# Minibinder design review: a CdiI immunity protein from Nonomuraea

An asparagine lies at the heart of this site, hydrogen bonding to both the side chain and the backbone of an asparagine on the binder. It belongs to the target, a CdiI immunity protein domain-containing protein from Nonomuraea. All structures and outcomes here are computed, and none is measured.

Target sequence: MGAIGSMSDRDLQTIKECLHAAVDGPFFPDWEFQTLMGFSREEVSAIAQAWPHTDDPGEQDDAVNNVLNMLLGYPHGQWSSWPEYSSATPQDIARLLARWRGDDGFDSTPEGTFDRLR

Starting 64-residue binder: MSIKEKVRRRIGKDSEDEEVVDVVREVYDANKDDINEKDLSELLKFLNRRLHPRSILYIIEIIR

Computed backbone of the complex, before any changes:
């Protein structure tokens, strides 16, 4: 709950949208979902439906981190479909991930997020 | 020993993402015939917390 306490209502709504996008959207194929996330699609769905409530804060923390990270990093090729799920930009998602991790050194600038790895 | 643990033992707390990716490549290639879905999922769960999203592309290229 620590990271959630620092989130605005808009931020909480955006995370909810990301969780549902991962479950319902075309971003992650079934055959790879559990490998990518460390959770089944059904487990993430349960977390999304209970969001922001949880009986297991550690599980929720990992699921949110992994969904946000994979939306940004997994080469799904489906960003054109993204507006169906959220009005947040990839840059907004990157800022949420940095805040979720508590990572002061995390680069969330829009121009550099996906192009800075050597 | 799991492939996650083999990777974890070869990287430092301050290792740059490039170094981590290189270690993952070496460990994965050395063990790919023995890797099961649980091992890979465990590795990816660790990497999701350890790596910047921009580095995920290179991990996906390794495991594909």
């Amino acid at each position: 709950m620590g990271a959630i306490g620092s989130m605005s209502d808009r931020d909480l709504q955006t995370i909810k949208e990301c969780l549902h996008a991962a479950v319902d959207g075309p971003f992650f194929p079934d055959w790879e979902f559990q490998t990518l996330m460390g959770f089944s699609r059904e487990e993430v769905s349960a977390i999304a439906q209970a969001w922001p409530h949880t009986d297991d804060p550690g599980e929720q923390d990992d699921a949110v981190n992994n969904v946000l990270n994979m939306l940004l990093g997994y080469p799904h090729g489906q960003w054109s479909s993204w507006p169906e799920y959220s009005s947040a930009t990839p840059q907004d998602i990157a800022r949420l991930l940095a805040r979720w991790r508590g990572d002061d050194g995390f680069d969330s600038t829009p121009e550099g997020t996906f192009d800075r790895l050597r | 020993m799991s492939i996650k643990e083999k990777v974890r033992r070869r990287i430092g707390k301050d290792s740059e993402d490039e170094e981590v990716v290189d270690v993952v490549r070496e460990v994965y290639d050395a063990n790919k015939d023995d890797i099961n879905e649980k091992d890979l999922s465990e590795l990816l769960k660790f990497l999701n917390r350890r790596l910047h999203p921009r580095s995920i592309l290179y991990i996906i290229e390794i495991i594909r």

That pair is target N69 and binder N48. The binder's third helix runs along target T35, L36, D61 and D62, while its fourth lies against target M70 and L72 through P75. Numbered "positions" always belong to the binder, and the baseline is the best design so far.

## Candidate 1

With G to S at position 12, R to P at position 54 and L to Y at position 57, predicted binding improves. In the fourth helix, P54 gains contact with target F106 and F114 and a backbone hydrogen bond to target R116. Binder Y57 stays on target P75 and also reaches R116, while position 12 has no lasting contact. The credit cannot be divided, and all three enter the baseline.

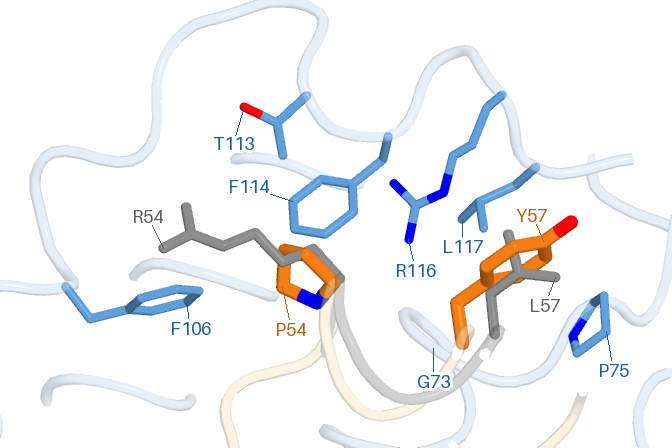
R to P at position 54 and L to Y at position 57 near target P75, F106, F114 and R116, with old side chains gray, new ones orange and target residues blue. Each close-up shows one of several predicted models, with close polar atoms joined by dashes; only those that persist from model to model count as bonds in the text.

## Candidate 2

The modeled complex suggests that K to P at position 13 leaves binding about the same. Neither residue in this binder loop engages the target steadily. The baseline stands.

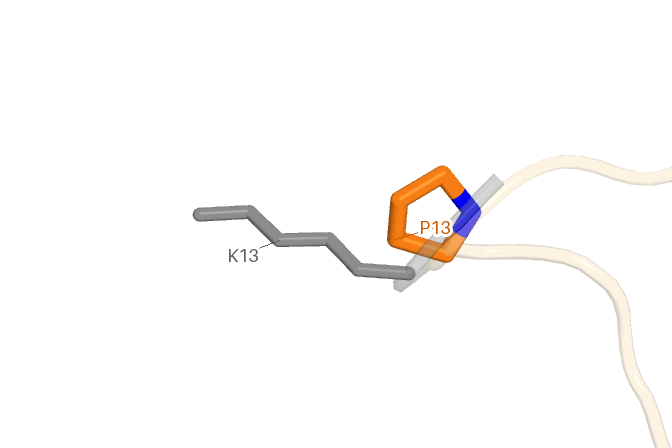
K to P at position 13, with no target residue near enough to draw.

## Candidate 3

Together, E to Q at position 37, N to D at position 48 and L to Y at position 51 are estimated to diminish binding sharply. The binder cannot be placed reliably, and the set is dropped. In the baseline, binder E37 hydrogen bonds to target T35, and the L51 backbone to target N69 and R101. Binder N48 bonds to the backbone of target L36, which aspartate, lacking a side-chain donor, may be unable to do. That replacement is not isolated, however.

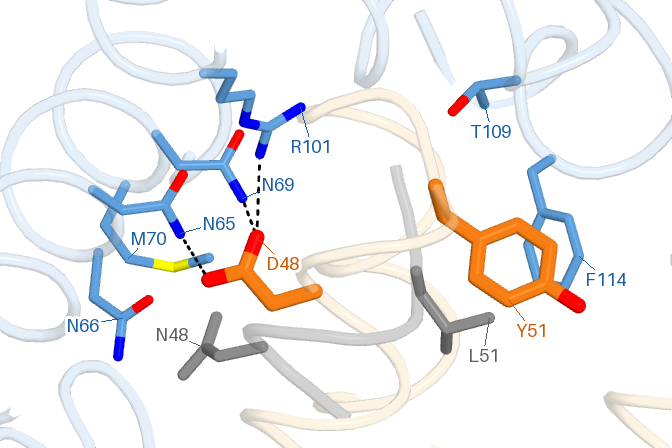
N to D at position 48 and L to Y at position 51, near target N65, N69 and R101.

## Candidate 4

Put simply, R to H at position 49 is expected to make the binder stick less tightly. From the third helix, arginine forms salt bridges with target D61 and D62. The shorter, mostly neutral histidine still touches target N65 and hydrogen bonds to D62, but the lost charge pairing probably costs it. Arginine stays.

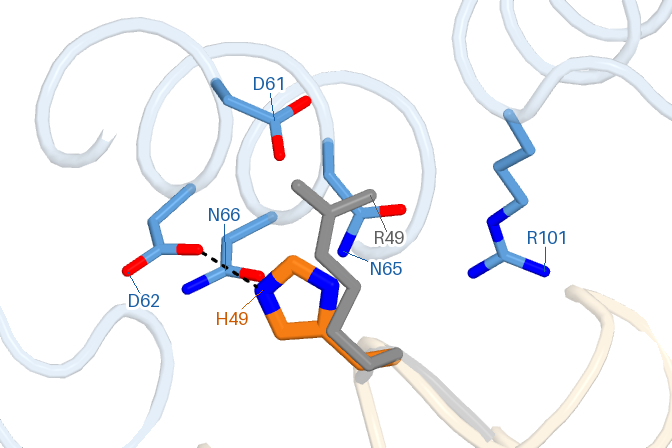
R to H at position 49, near target D61, D62 and N65.

## Candidate 5

The combination of L to M at position 44, K to S at position 45 and H to N at position 52 is predicted to be roughly neutral for binding. Binder M44 still rests on target T35, while S45 only grazes target G38. Position 52 trades target D103 and F106 for a hydrogen bond to R101. Gains and losses may cancel, and none of the replacements is kept.

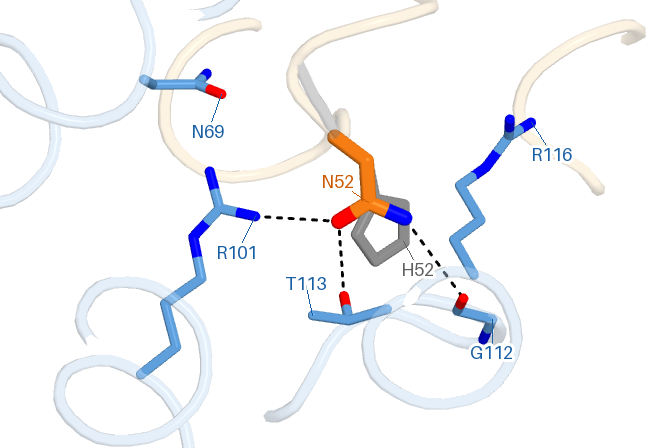
H to N at position 52 near target N69 and R101, with the old binder overlaid on the new pose.

## Candidate 6

After S to E at position 41, L to D at position 44 and L to N at position 51, computed binding deteriorates greatly. No dependable arrangement emerges, so the new contacts are unknown. Placing acids near an already acidic target and removing the leucine against target T35 are both plausible causes. The baseline is unchanged.

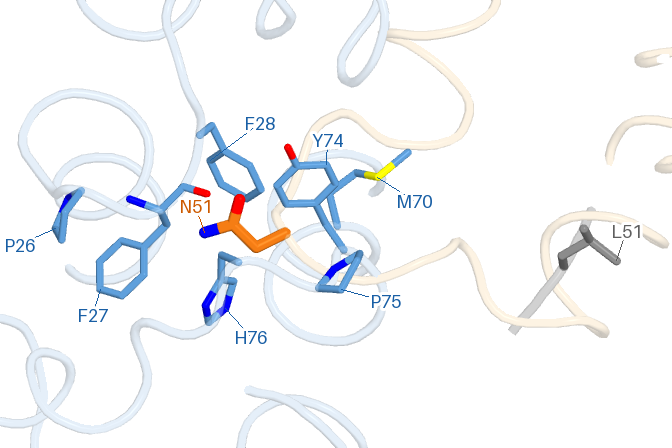
L to N at position 51, overlaid on the earlier design's pose, with target F27, M70, Y74 and P75.

## Candidate 7

Modeling suggests that P to F at position 53 tightens binding. At the start of the fourth helix, proline already sits among target L72, L97, F106 and F114. Phenylalanine gives up target L97 but reaches A94 and T113, and its backbone hydrogen bonds to target N69. The larger ring likely fills this hydrophobic pocket better. It joins the baseline.

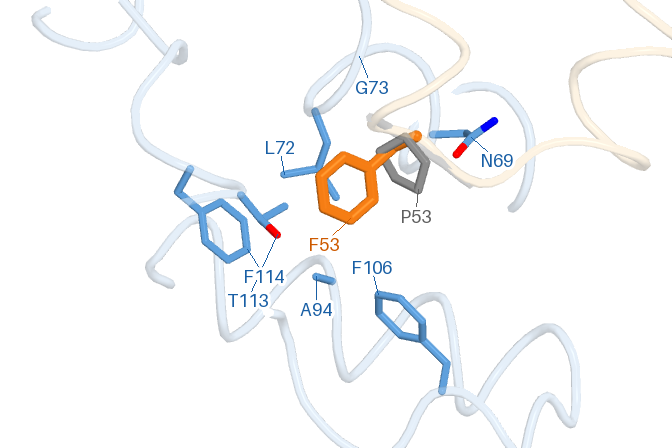
P to F at position 53, among target L72, A94, F106 and F114.

## Candidate 8

Replacement of S to N at position 41 is estimated to diminish binding severely. This third-helix serine hydrogen bonds to the backbone of target Q34, and with asparagine the binder's placement becomes uncertain. The close approach may require a short side chain. Serine remains.

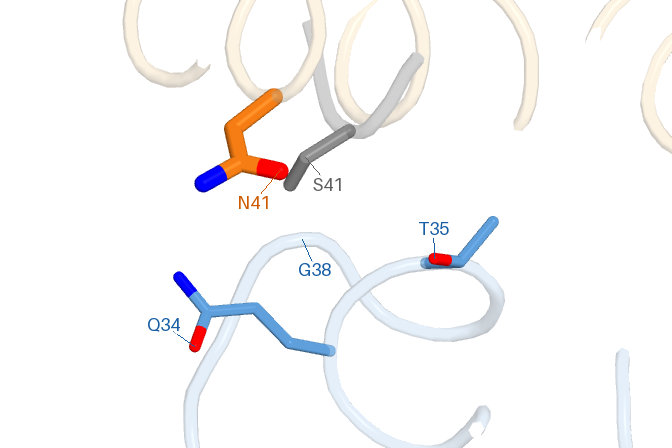
S to N at position 41, near target Q34, T35 and G38.

## Candidate 9

With P to A at position 54, the binder is expected to stick more tightly. Proline by now only brushes target T113 and R116, whereas alanine rests on P110 and bonds through its backbone to R116. Binder H52 and F53 also pick up target T109, suggesting that the region settles differently without the proline ring. Alanine is carried forward.

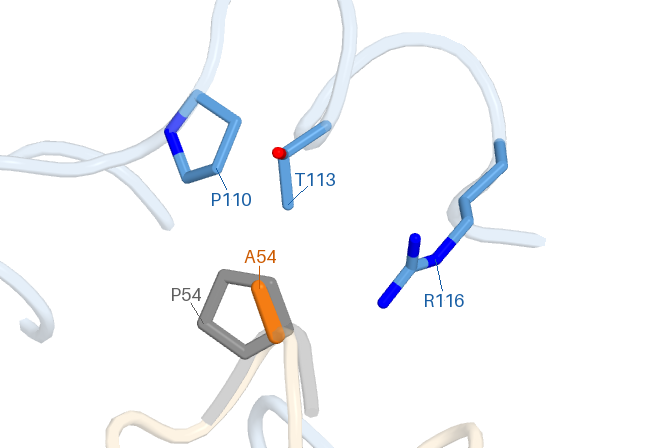
P to A at position 54, near target P110, T113 and R116.

## Candidate 10

The change of A to V at position 54 hurts predicted binding. Valine makes only glancing contact with target P110 and T113 and loses the backbone bond to R116. Its branched side chain, like the proline ring, may fit less well than a lone methyl. The baseline keeps alanine.

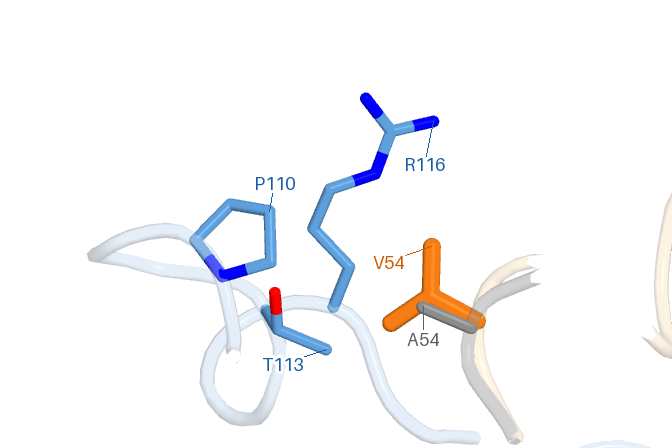
A to V at position 54, near target P110, T113 and R116.

## Candidate 11

After K to P at position 13, K to S at position 38 and K to R at position 45, modeled binding improves. Where binder K45 only skims the surface, R45 hydrogen bonds to the backbone of target G38, lies against F39 and forms a salt bridge with D62. Positions 13 and 38 have no persistent contacts, so arginine is the likeliest contributor, though it is not tested alone. All three are adopted.

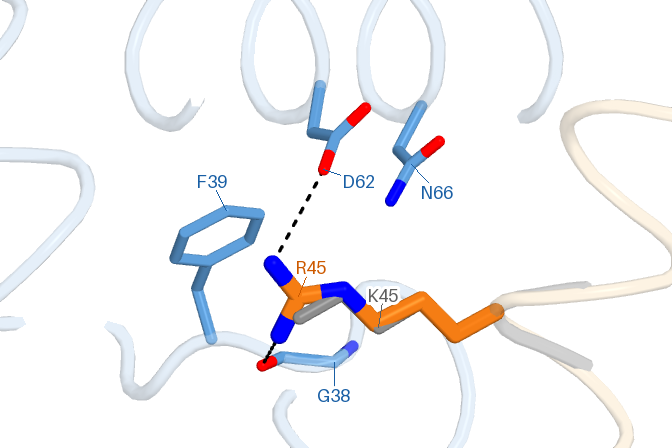
K to R at position 45, near target G38, F39 and D62.

## Candidate 12

The modeled complex suggests that I to F at position 56 loosens binding greatly. Both side chains lie on target M70 and G73, but binder N48 loses its contact with target M70 and its backbone bond to N69. The bulkier ring may wedge the center of the interface apart. Isoleucine stays.

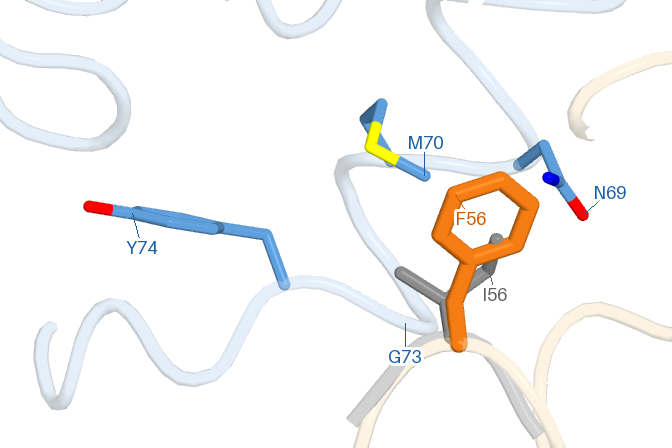
I to F at position 56, near target N69, M70 and G73.

## Candidate 13

On the current baseline, S to N at position 41 is estimated to diminish binding sharply again. Asparagine touches target G38 and gives up the backbone bond to Q34. Binder E37 also loses target T35, and binder L44 loses target L36, consistent with a displaced third helix. The replacement is discarded.

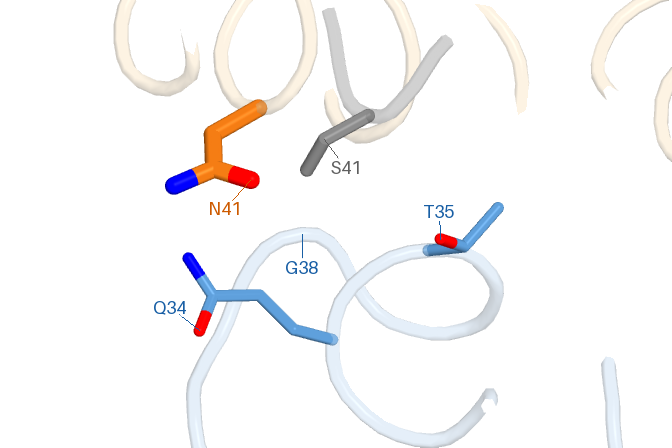
S to N at position 41, beside target Q34, T35 and G38.

## Candidate 14

Revisited here, R to H at position 49 is expected to make the binder stick less tightly. The salt bridges to target D61 and D62 again give way to a hydrogen bond with D62. Having binder R45 nearby apparently does not make R49 dispensable, and the baseline holds.

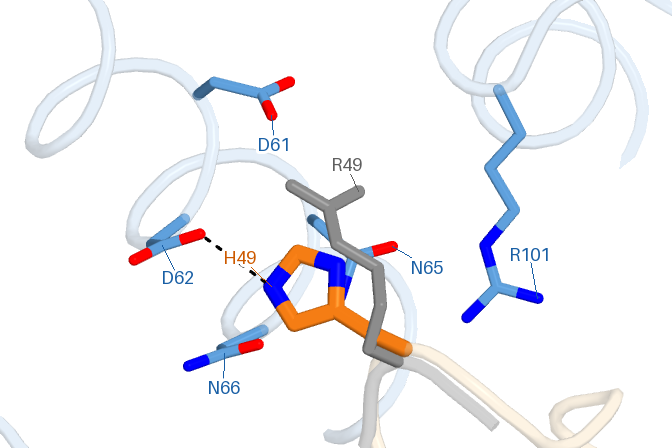
R to H at position 49, beside target D61, D62 and N65.

## Candidate 15

Combining S to N at position 41, L to M at position 44 and H to D at position 52 hurts predicted binding badly. Binder N41 lacks the bond to the backbone of target Q34, and M44 scarcely meets target T35 and L36. Binder D52 loses histidine's hydrogen bonds to target G105 and T109. Since N41 is very damaging alone, the cost of the others is unclear. None is retained.

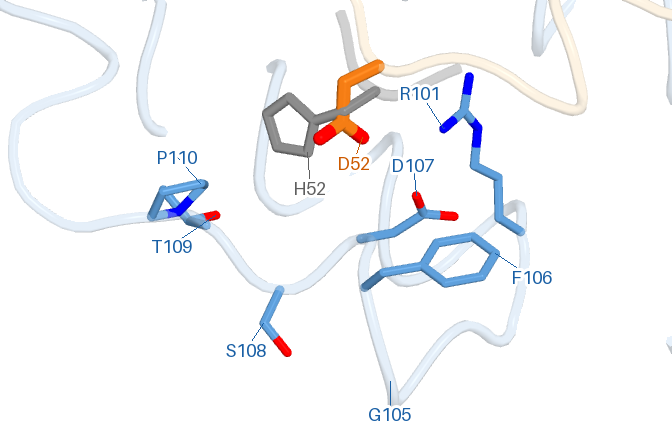
H to D at position 52, near target R101, G105 and T109.

## Candidate 16

After L to M at position 44 alone, computed binding deteriorates. Methionine keeps target T35 but loses L36, and binder E37 no longer bonds to target T35. Branched leucine seems the better fit. In candidate 5, the accompanying replacements or the earlier baseline may mask this cost. Leucine remains.

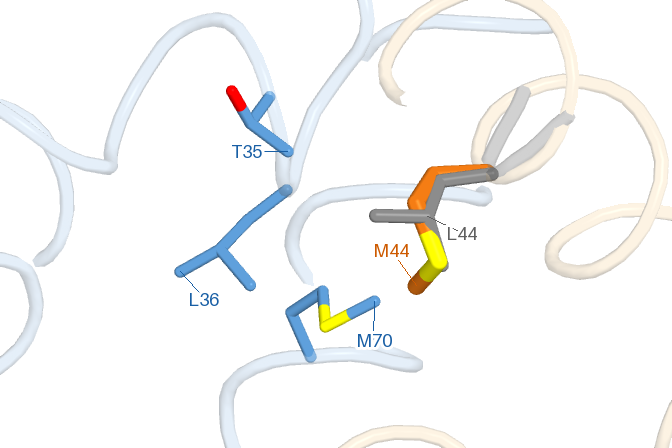
L to M at position 44, near target T35, L36 and M70.

## Candidate 17

Modeling suggests that S to N at position 41, H to D at position 52 and I to V at position 60 together loosen binding greatly. Binder N41 hydrogen bonds to target Q34 but no longer to its backbone, and D52 again loses target G105 and T109. Position 60 shifts from target Y74 and P75 to E32 and L36. The asparagine could account for the drop, leaving valine's effect unresolved. The baseline stands.

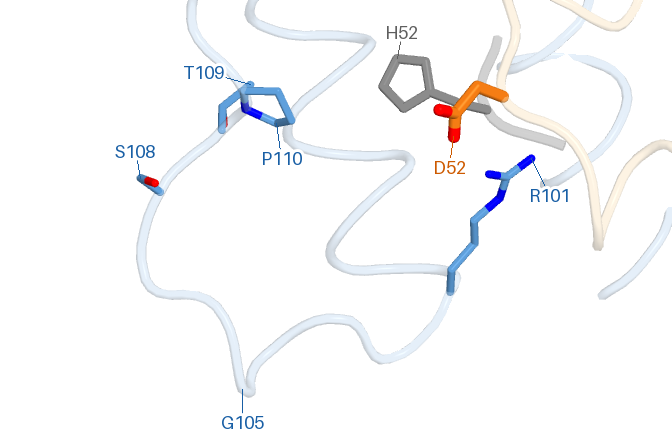
H to D at position 52, beside target R101, G105 and T109.

## The final design

Candidate 11 is the best overall, with a confidently modeled interface and far better predicted binding than the start. Its new residues are S12, P13, S38, R45, F53, A54 and Y57.

Final sequence: MSIKEKVRRRISPDSEDEEVVDVVREVYDANKDDINESDLSELLRFLNRRLHFASIYYIIEIIR

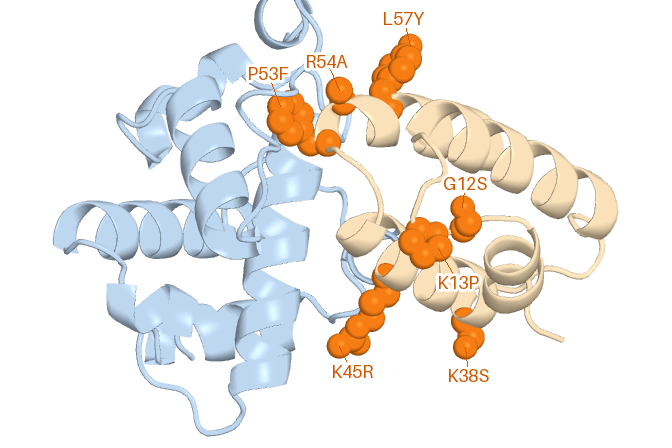
The final complex, with the target pale blue, the binder pale orange and side chains that differ from the start as orange spheres.

## What this target wants

Along the binder's third helix, the predictions favor a small serine at position 41 for the backbone of target Q34, leucine at 44 against target T35 and L36, and arginines at 45 and 49 for the acidic patch of target D61 and D62. Binder N48 carries the central hydrogen bonds, although it and R45 are assessed only in combinations.

Further along, they favor a large aromatic at position 53 in the pocket of target L72, A94 and F114, a small alanine at 54, and a compact hydrophobic residue at 56 over target M70 and G73. Histidine at 52 reaches target G105 and T109, but is not shown to be essential.

The predictions argue most strongly against asparagine at position 41 and phenylalanine at 56, and also against methionine at 44, histidine at 49 and valine at 54. Acids at positions 41, 44, 48 and 52 appear only in combinations predicted to bind far worse, so they warrant caution.